Editing a nanobody against a Paenibacillus thermonuclease family protein

The target was a thermonuclease family protein from Paenibacillus, possibly a single domain of it: MRLILIDTPEMSPEEPFGPEASTFTRKLLQGKQVTLEFDQSERDRYGRLLAYAYIGEEMVNELLLEKGLARVAVFPPDVKYEERFRDVERKARAAGIGIWSLE

The starting nanobody, numbered sequentially along its chain, was: EVQLQASGGGLVQPGGSLRLSCAASGIDVSEYDMSWYRQAPGKQREVVATIFPGNTTFYQDSVEGRFTISRDMAKNTVYLQMNSLKPEDTAVYFCNAEDPYEPGVEYWGQGTQVTVSS

Co-folded model of the target and the binder:
Amino acid sequence: MRLILIDTPEMSPEEPFGPEASTFTRKLLQGKQVTLEFDQSERDRYGRLLAYAYIGEEMVNELLLEKGLARVAVFPPDVKYEERFRDVERKARAAGIGIWSLE
Amino acid sequence: EVQLQASGGGLVQPGGSLRLSCAASGIDVSEYDMSWYRQAPGKQREVVATIFPGNTTFYQDSVEGRFTISRDMAKNTVYLQMNSLKPEDTAVYFCNAEDPYEPGVEYWGQGTQVTVSS
Repeated sequence: MRLILIDTPEMSPEEPFGPEASTFTRKLLQGKQVTLEFDQSERDRYGRLLAYAYIGEEMVNELLLEKGLARVAVFPPDVKYEERFRDVERKARAAGIGIWSLE
Repeated sequence: EVQLQASGGGLVQPGGSLRLSCAASGIDVSEYDMSWYRQAPGKQREVVATIFPGNTTFYQDSVEGRFTISRDMAKNTVYLQMNSLKPEDTAVYFCNAEDPYEPGVEYWGQGTQVTVSS
């Protein structure tokens, strides 16, 4: 599964915050029921589901941006929450959180 | 040899506060994923909070806003500040260090009992 409108730092080759993003996501999802919301595309060219993921009312895609563990990455036509996500990213960047602490 | 020494547990009334400490040796707390876990009787051990090398924090939903994980690099110690304690927070609390790049490499401290009761 790939989360729409975000790009997390890589584990291999290692990028800053890659391990943090991976472990944070694992701990967040472990033992939880995850609900998926699709945009225009259901799968990418590699067959991975493209989704906004939720635990209850909390969107995982957005939470990762809030924590500075992801950047906005826009790939049309899957742009439903682009403006909302850019606002969240902007706030995290202004606060120097996660990835943005390296600027 | 890696050692994690947890302390600070006790008996407290609902609404009270406690601060847990995890003094580490053999590792640098700034380089590991440092976590507090808890286990209540008859339940599975669950993660409560994590602080990552980059200072990002993770909290379990039930404790967010009430608990704060932090660390003191000079003392090589991790803390869990627990405020607004509830009976459901009653458990044995464990400190954990996990290598962010080597799956399965982790270390556990001994537990410290937290009891929240009238």

All structures here were modeled, so every effect on binding is a prediction rather than a measurement.

1. The first variant was Pro53Lys + Gly54Val + Thr56Glu + Thr57Met, all in CDR2. Pro53 grazed the target's Glu20, Thr56 packed against Leu69, and the backbones of Gly54 and Thr57 hydrogen-bonded to Glu20 and Lys67, respectively. Predicted affinity was much lower than for the starting design, which remained the incumbent. No reliable pose emerged; losing both proline and glycine may have reshaped the loop.

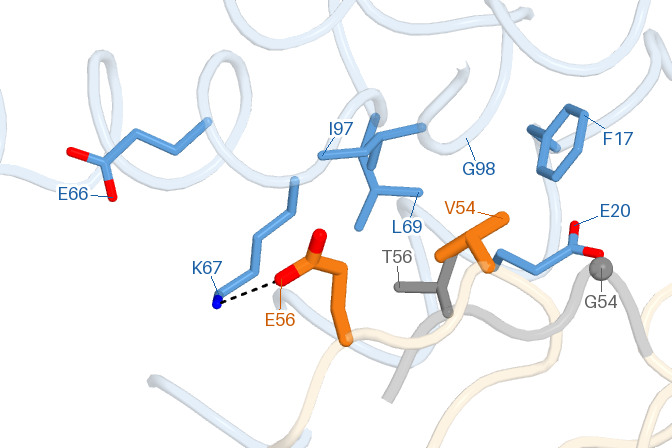
Thr56Glu and Gly54Val near target Glu20, Lys67 and Leu69, with old side chains gray, new ones orange and target residues blue. Dashes in these pictures mark polar contacts in a single prediction; the text counts only contacts that most of the models share.

2. In Asp33Tyr + Phe52Ile + Pro53Leu + Thr57Lys, the most engaged residue replaced was Phe52, which lay against the target's Glu20, Thr23 and Phe24. Asp33, in CDR1, only brushed Thr23. The edits were predicted to destabilize the complex greatly. The pose became uncertain, perhaps because isoleucine could not cover the helix as the ring had.

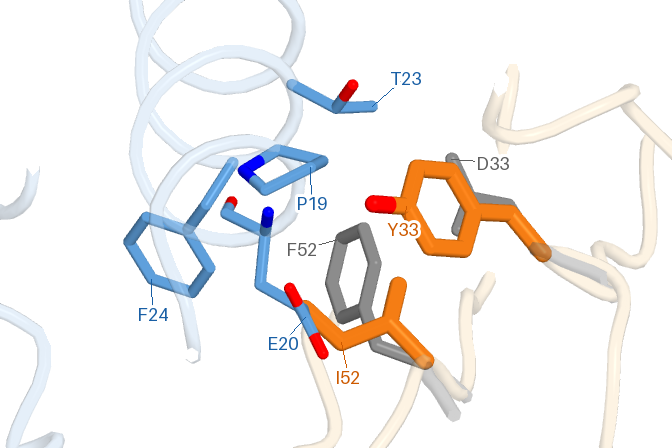
Phe52Ile and Asp33Tyr, overlaid on the incumbent's pose, with target Glu20, Thr23 and Phe24.

3. Asp33Asn + Pro100Asp changed two lightly engaged residues: Asp33 by the target's Thr23, and Pro100, in CDR3, by Met11 and Pro19. Predicted affinity was higher, and this variant became the incumbent. Asp100 packed against target Pro19 and hydrogen-bonded to Thr23, plausibly outweighing repulsion from nearby Glu20, while Asn33 remained peripheral. Gly54 exchanged its bond to target Glu20 for one to Gly98, and Thr56 gained contacts with Phe24 and the Lys67 backbone.

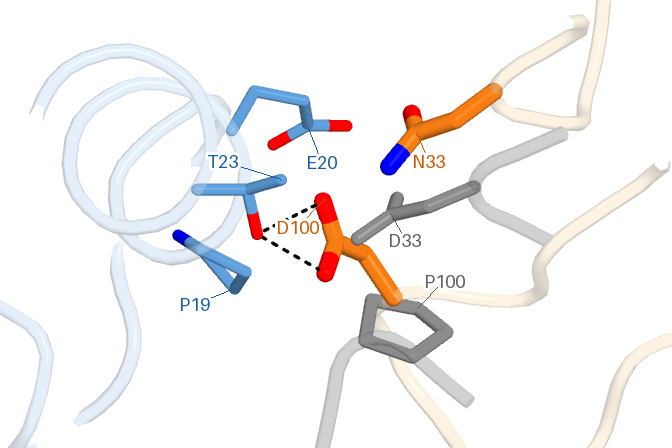
Pro100Asp and Asp33Asn with target Pro19, Glu20 and Thr23.

4. Gly54Asn + Asp100Pro altered the glycine bonded to the target's Gly98 backbone and the aspartate bonded to Thr23. Predicted affinity was far lower. No dependable pose remained, and proline's inability to make the Thr23 bond may have contributed.

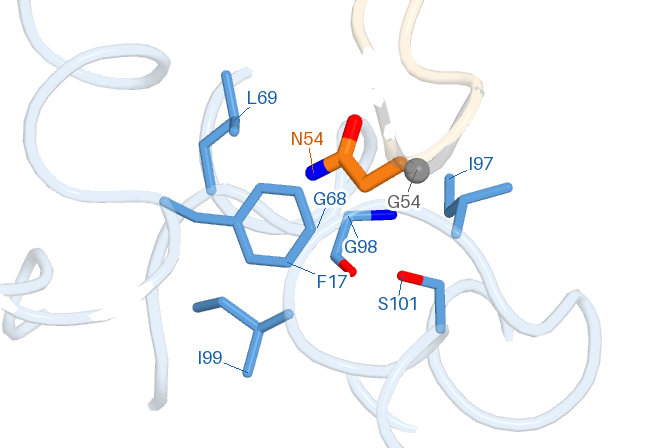
Gly54Asn, overlaid on the incumbent's pose, with target Leu69, Ile97 and Gly98.

5. Ser35Gly + Phe52His + Thr56Ser replaced a serine bonded to the target's Lys27, the ring on its helix, and a threonine touching Phe24, Lys67 and Leu69. The combination was predicted to be strongly destabilizing. It left no convincing pose, possibly because every edit shrank a contacting side chain.

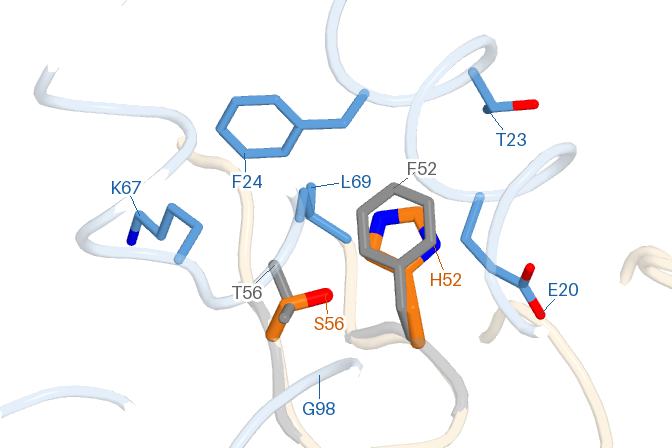
Thr56Ser and Phe52His, overlaid on the incumbent's pose, with target Thr23, Phe24 and Leu69.

6. Phe52Pro + Gly54Arg + Phe58Tyr changed the helix-facing ring, the glycine beside the target's Gly98, and a second ring resting on Phe24, Lys27 and Leu28. Predicted affinity fell sharply. The nanobody had no settled placement; proline and bulky arginine could have distorted CDR2.

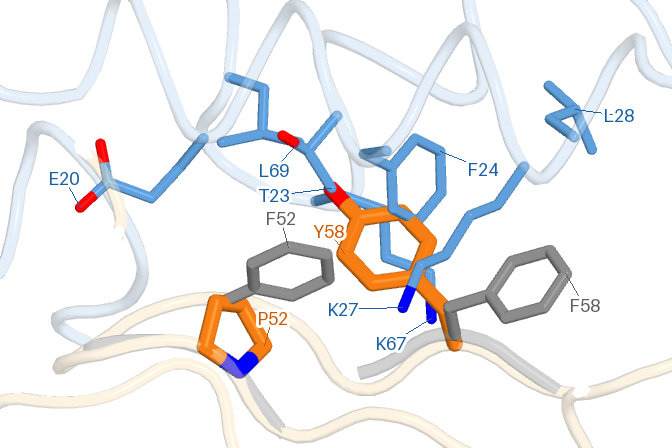
Phe58Tyr and Phe52Pro, overlaid on the incumbent's pose, with target Phe24, Lys27 and Leu28.

7. Phe52Ile + Pro53Tyr replaced the same helix-facing ring and its neighbor, which skimmed the target's Phe17 and Glu20. Predicted affinity was lower. The nanobody bound differently in the model, with Ile52 on target Leu36 and Tyr53 on Leu29 and Val34, suggesting that the original pair helped specify the site.

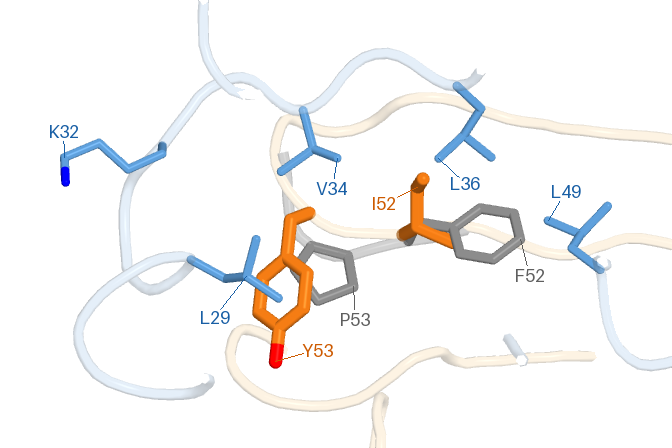
Phe52Ile and Pro53Tyr with target Leu29, Val34 and Leu36, the incumbent overlaid on the variant's pose.

8. Thr57Ile + Asp100His changed residues that hydrogen-bonded to the target's Lys67 (through the threonine's backbone) and Thr23. The pair was predicted to destabilize the complex. In a shifted pose, Ile57 made no lasting contact, and His100 packed against target Pro19 and Glu20 without bonding to Thr23. Despite a new salt bridge from Glu98 to target Lys27, the lost hydrogen bonds probably mattered more than relieving charge repulsion.

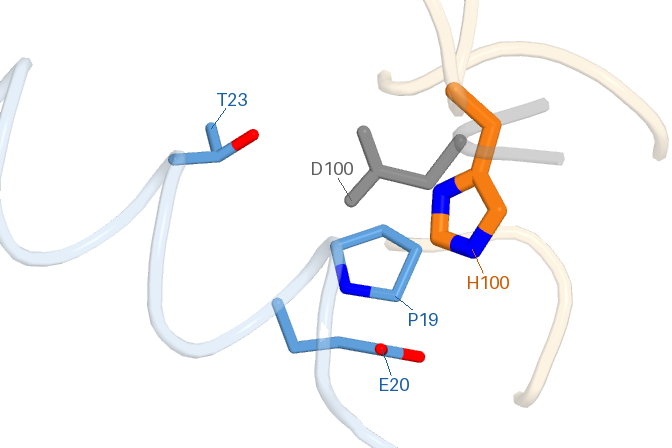
Asp100His with target Pro19, Glu20 and Thr23.

9. Pro53Ala + Asp100Tyr exchanged the proline near the target's Phe17 and the aspartate at Pro19 and Thr23. Predicted affinity was much lower. No clear pose survived, perhaps because CDR2 loosened or tyrosine crowded the helix.

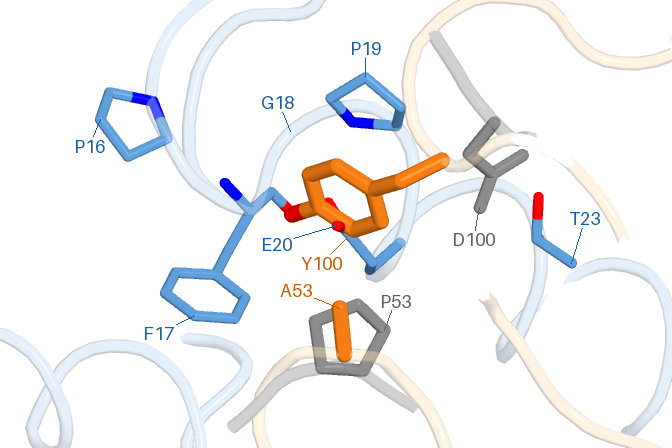
Asp100Tyr and Pro53Ala, overlaid on the incumbent's pose, with target Pro19, Glu20 and Thr23.

10. Pro53Val + Tyr101His paired that proline with a CDR3 tyrosine that packed against the target's Glu14, Pro19 and Glu20 and hydrogen-bonded to Glu20 and the Phe17 backbone. A large destabilization was predicted. The pose was unresolved; the shorter histidine may not have reached the tyrosine's partners.

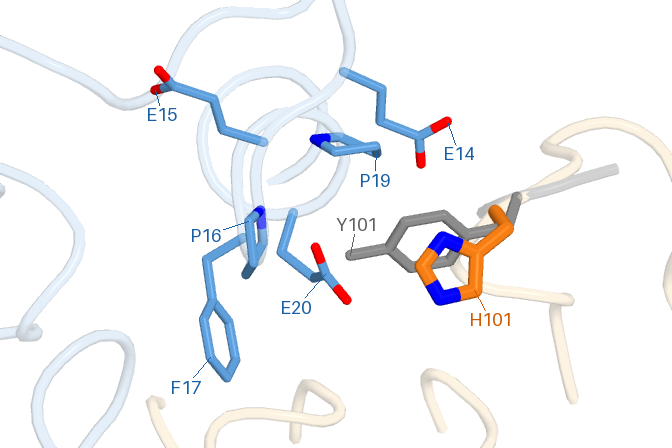
Tyr101His, overlaid on the incumbent's pose, with target Glu14, Phe17, Pro19 and Glu20.

11. Asn33Phe + Asn55Pro + Thr57Lys + Phe58Tyr changed two marginal asparagines, near the target's Thr23 and Ile97 respectively, the threonine bonded to Lys67, and the ring on Phe24 and Leu28. Predicted affinity dropped steeply. Without a trustworthy pose, the contacts offered no explanation.

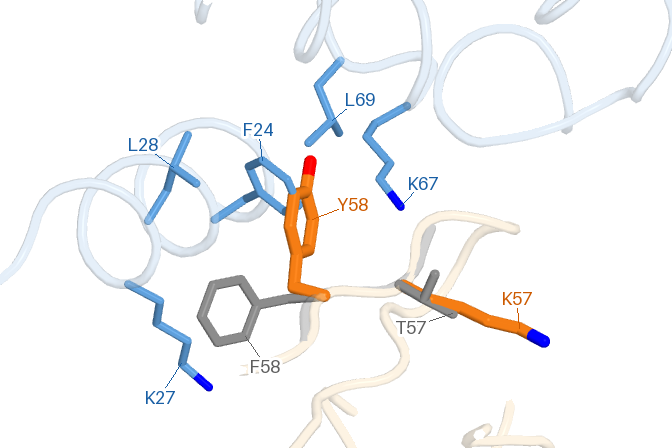
Phe58Tyr and Thr57Lys, overlaid on the incumbent's pose, with target Phe24, Leu28 and Lys67.

12. Phe52Ile + Asp100Gln + Tyr101Lys replaced three residues covering the target's helix between Pro19 and Phe24. The variant was predicted to destabilize the complex severely. It had no reliable pose, plausibly because two packing rings disappeared together.

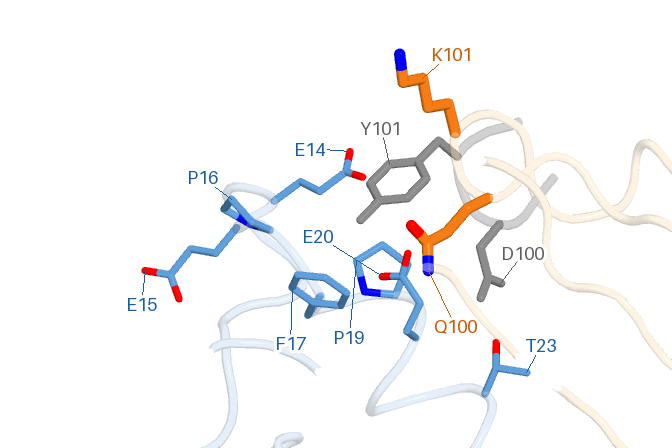
Tyr101Lys and Asp100Gln, overlaid on the incumbent's pose, with target Pro19, Glu20 and Thr23.

13. Next came Asp28Thr + Gly54Asn + Thr56Phe + Phe58Val. Asp28 had no lasting contact, Gly54 bonded to the target's Gly98, Thr56 touched Phe24, Lys67 and Leu69, and Phe58 touched Phe24, Lys27 and Leu28. These edits were predicted to stabilize the complex, making this the incumbent. Phe56 packed against target Phe17, Glu20, Leu69 and Gly98, Val58 against Phe24 and Lys67, and Asn54 hydrogen-bonded to Glu20; Thr28 stayed uninvolved. The pose shifted: framework Gln44 and Arg45 bonded to target Gly31 and Lys32, while Phe52 left Phe24, and Thr50 and Thr57 lost their hydrogen bonds. Moving aromatic bulk from position 58 to 56 may have suited this partly hydrophobic patch, though no edit was isolated.

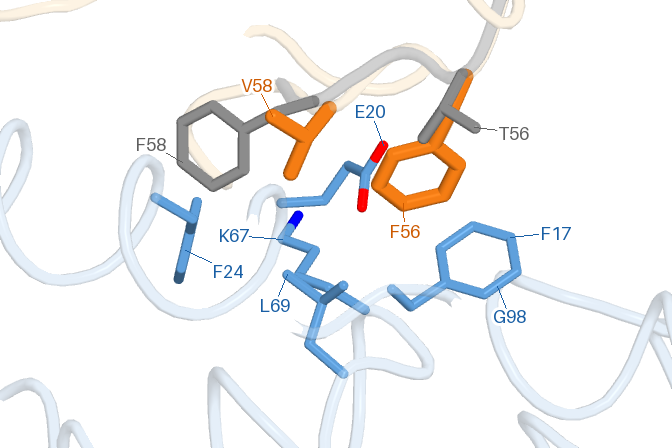
Thr56Phe and Phe58Val with target Phe17, Phe24, Lys67 and Leu69, the previous design overlaid on the variant's pose.

14. Phe52Met + Phe56Leu + Glu98Asn replaced the rings on the target's Thr23 and Leu69, plus a CDR3 glutamate salt-bridged to Arg26 and Lys27. Predicted affinity was far lower. The pose became uncertain, probably reflecting reduced packing, the missing charge, or both.

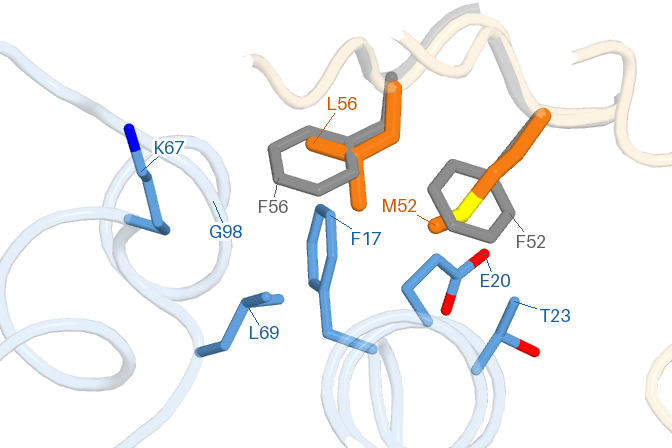
Phe56Leu and Phe52Met, overlaid on the incumbent's pose, with target Phe17, Thr23 and Leu69.

15. Ser35Lys + Pro103Leu changed residues that only grazed the target's Lys27 and Arg26, respectively. The pair was predicted to destabilize the complex greatly. No firm pose emerged; lysine may have been repelled by this basic patch, or CDR3 may have needed its proline.

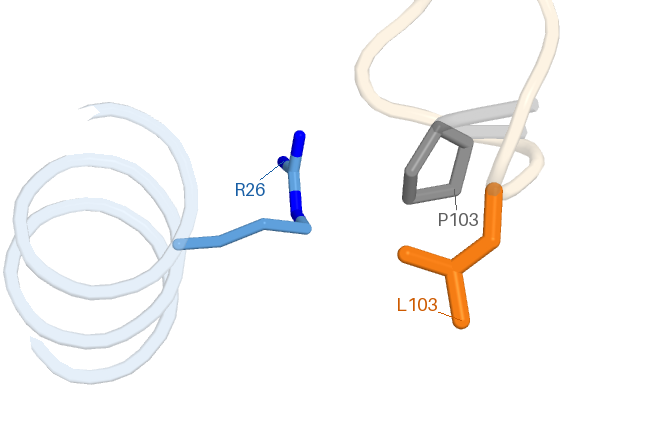
Pro103Leu, overlaid on the incumbent's pose, with target Arg26.

16. Phe52Tyr + Val58Tyr enlarged one residue on the target's Glu20 and Thr23 and another on Phe24 and Lys67. Predicted affinity was much lower. There was no convincing pose, possibly because the added bulk and hydroxyls fitted poorly against the helices.

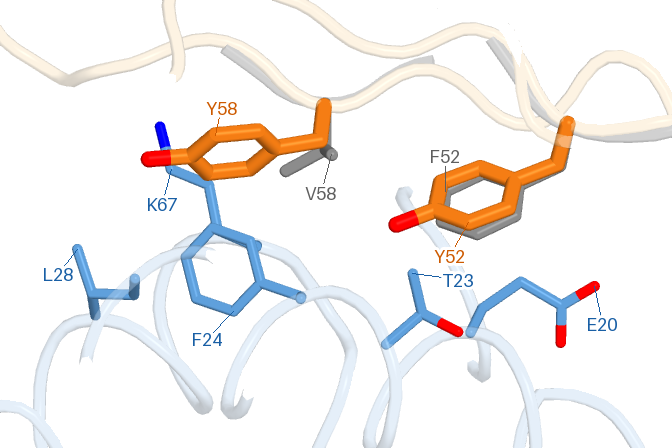
Phe52Tyr and Val58Tyr, overlaid on the incumbent's pose, with target Thr23, Phe24 and Lys67.

17. Asn33Thr + Glu98Asp + Glu102Asp changed a residue brushing the target's Thr23, the salt-bridge partner of Arg26 and Lys27, and a glutamate without lasting contacts. Predicted affinity was higher, so this variant became the incumbent. Asp98 kept both salt bridges and also packed against target Lys27; Thr33 made only light contact, and Asp102 none that persisted. Asp100 recovered its contacts with target Pro19 and Thr23, and Tyr101 with Pro19, suggesting that the shorter acids let CDR3 sit closer.

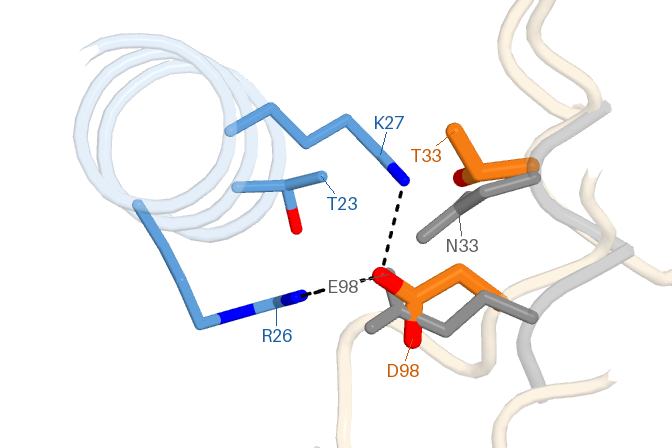
Glu98Asp and Asn33Thr with target Thr23, Arg26 and Lys27.

18. Phe52Ser + Asn54Gly + Asp100Leu + Tyr101Phe changed the helix-facing ring and three residues hydrogen-bonded to the target's Glu20, Thr23 and Glu14, respectively. Strong destabilization was predicted. No dependable pose remained, consistent with stripping away the ring and all three bonding groups.

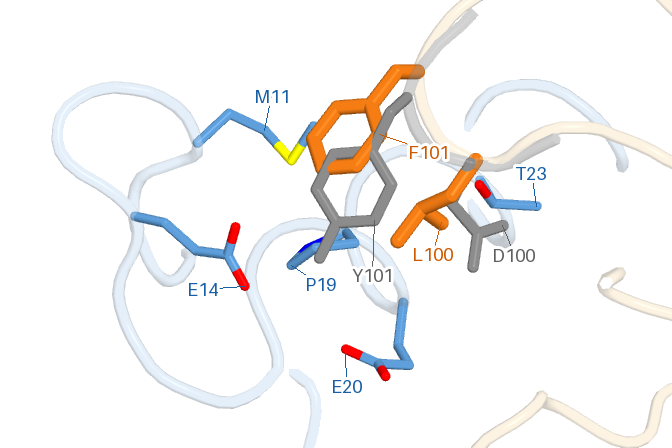
Tyr101Phe and Asp100Leu, overlaid on the incumbent's pose, with target Glu14, Pro19 and Thr23.

19. Phe52Leu + Asn54Tyr + Asn96Lys replaced that ring and the asparagines bonded to the target's Glu20 and Lys27. Predicted affinity was far lower. The nanobody relocated, placing Leu52 on target Leu36 and Leu49, Tyr54 on Val34, and Lys96 loosely near Tyr46 and Arg48. Lost bonds and repulsion from Lys27 may have disfavored the original site.

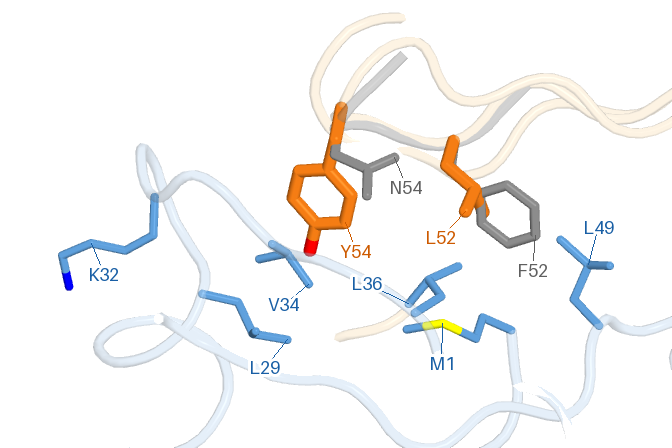
Phe52Leu and Asn54Tyr with target Val34, Leu36 and Leu49, the incumbent overlaid on the variant's pose.

Variant 17 was the best overall, with a confidently modeled interface and much higher predicted affinity than the start. It carried Asp28Thr + Asp33Thr + Gly54Asn + Thr56Phe + Phe58Val + Glu98Asp + Pro100Asp + Glu102Asp.

Its sequence was: EVQLQASGGGLVQPGGSLRLSCAASGITVSEYTMSWYRQAPGKQREVVATIFPNNFTVYQDSVEGRFTISRDMAKNTVYLQMNSLKPEDTAVYFCNADDDYDPGVEYWGQGTQVTVSS

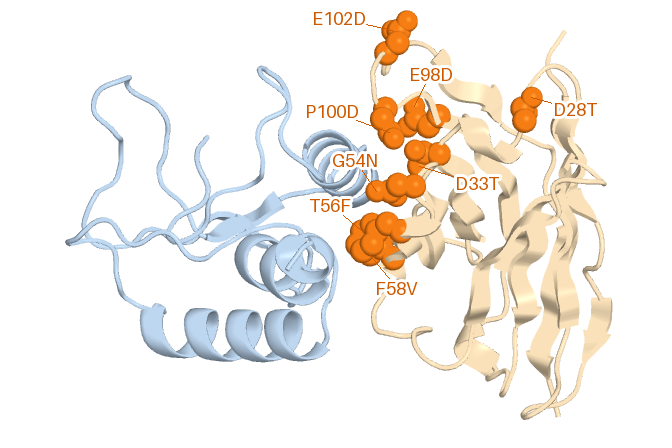
The final complex, with the target pale blue, the binder pale orange and side chains differing from the start as orange spheres.

For this target, the predictions favored aromatic packing flanked by short polar groups. In CDR2, that meant Phe52 on the target's Glu20 and Thr23, Phe56 against Phe17 and Leu69, a compact Val58 on Phe24, and Asn54 bonded to Glu20. In CDR3, they favored a short acid at 98 for the target's Arg26 and Lys27, Asn96 bonded to Lys27, Asp100 bonded to Thr23, and Tyr101, with its ring on Met11 and Pro19 and a hydrogen bond to Glu14. Framework residues completed the interface, with Tyr37 and Val47 at target Lys27, Gln44 and Arg45 at Gly31 and Lys32, and Asp61 and Glu64 salt-bridged to Lys67.

The predictions argued against replacing the binder's Phe52, Pro53, Asp100 or Tyr101, putting tyrosine at 58, or bringing lysine near the target's Lys27. Because edits always came in groups, these preferences remained inferences about individual positions.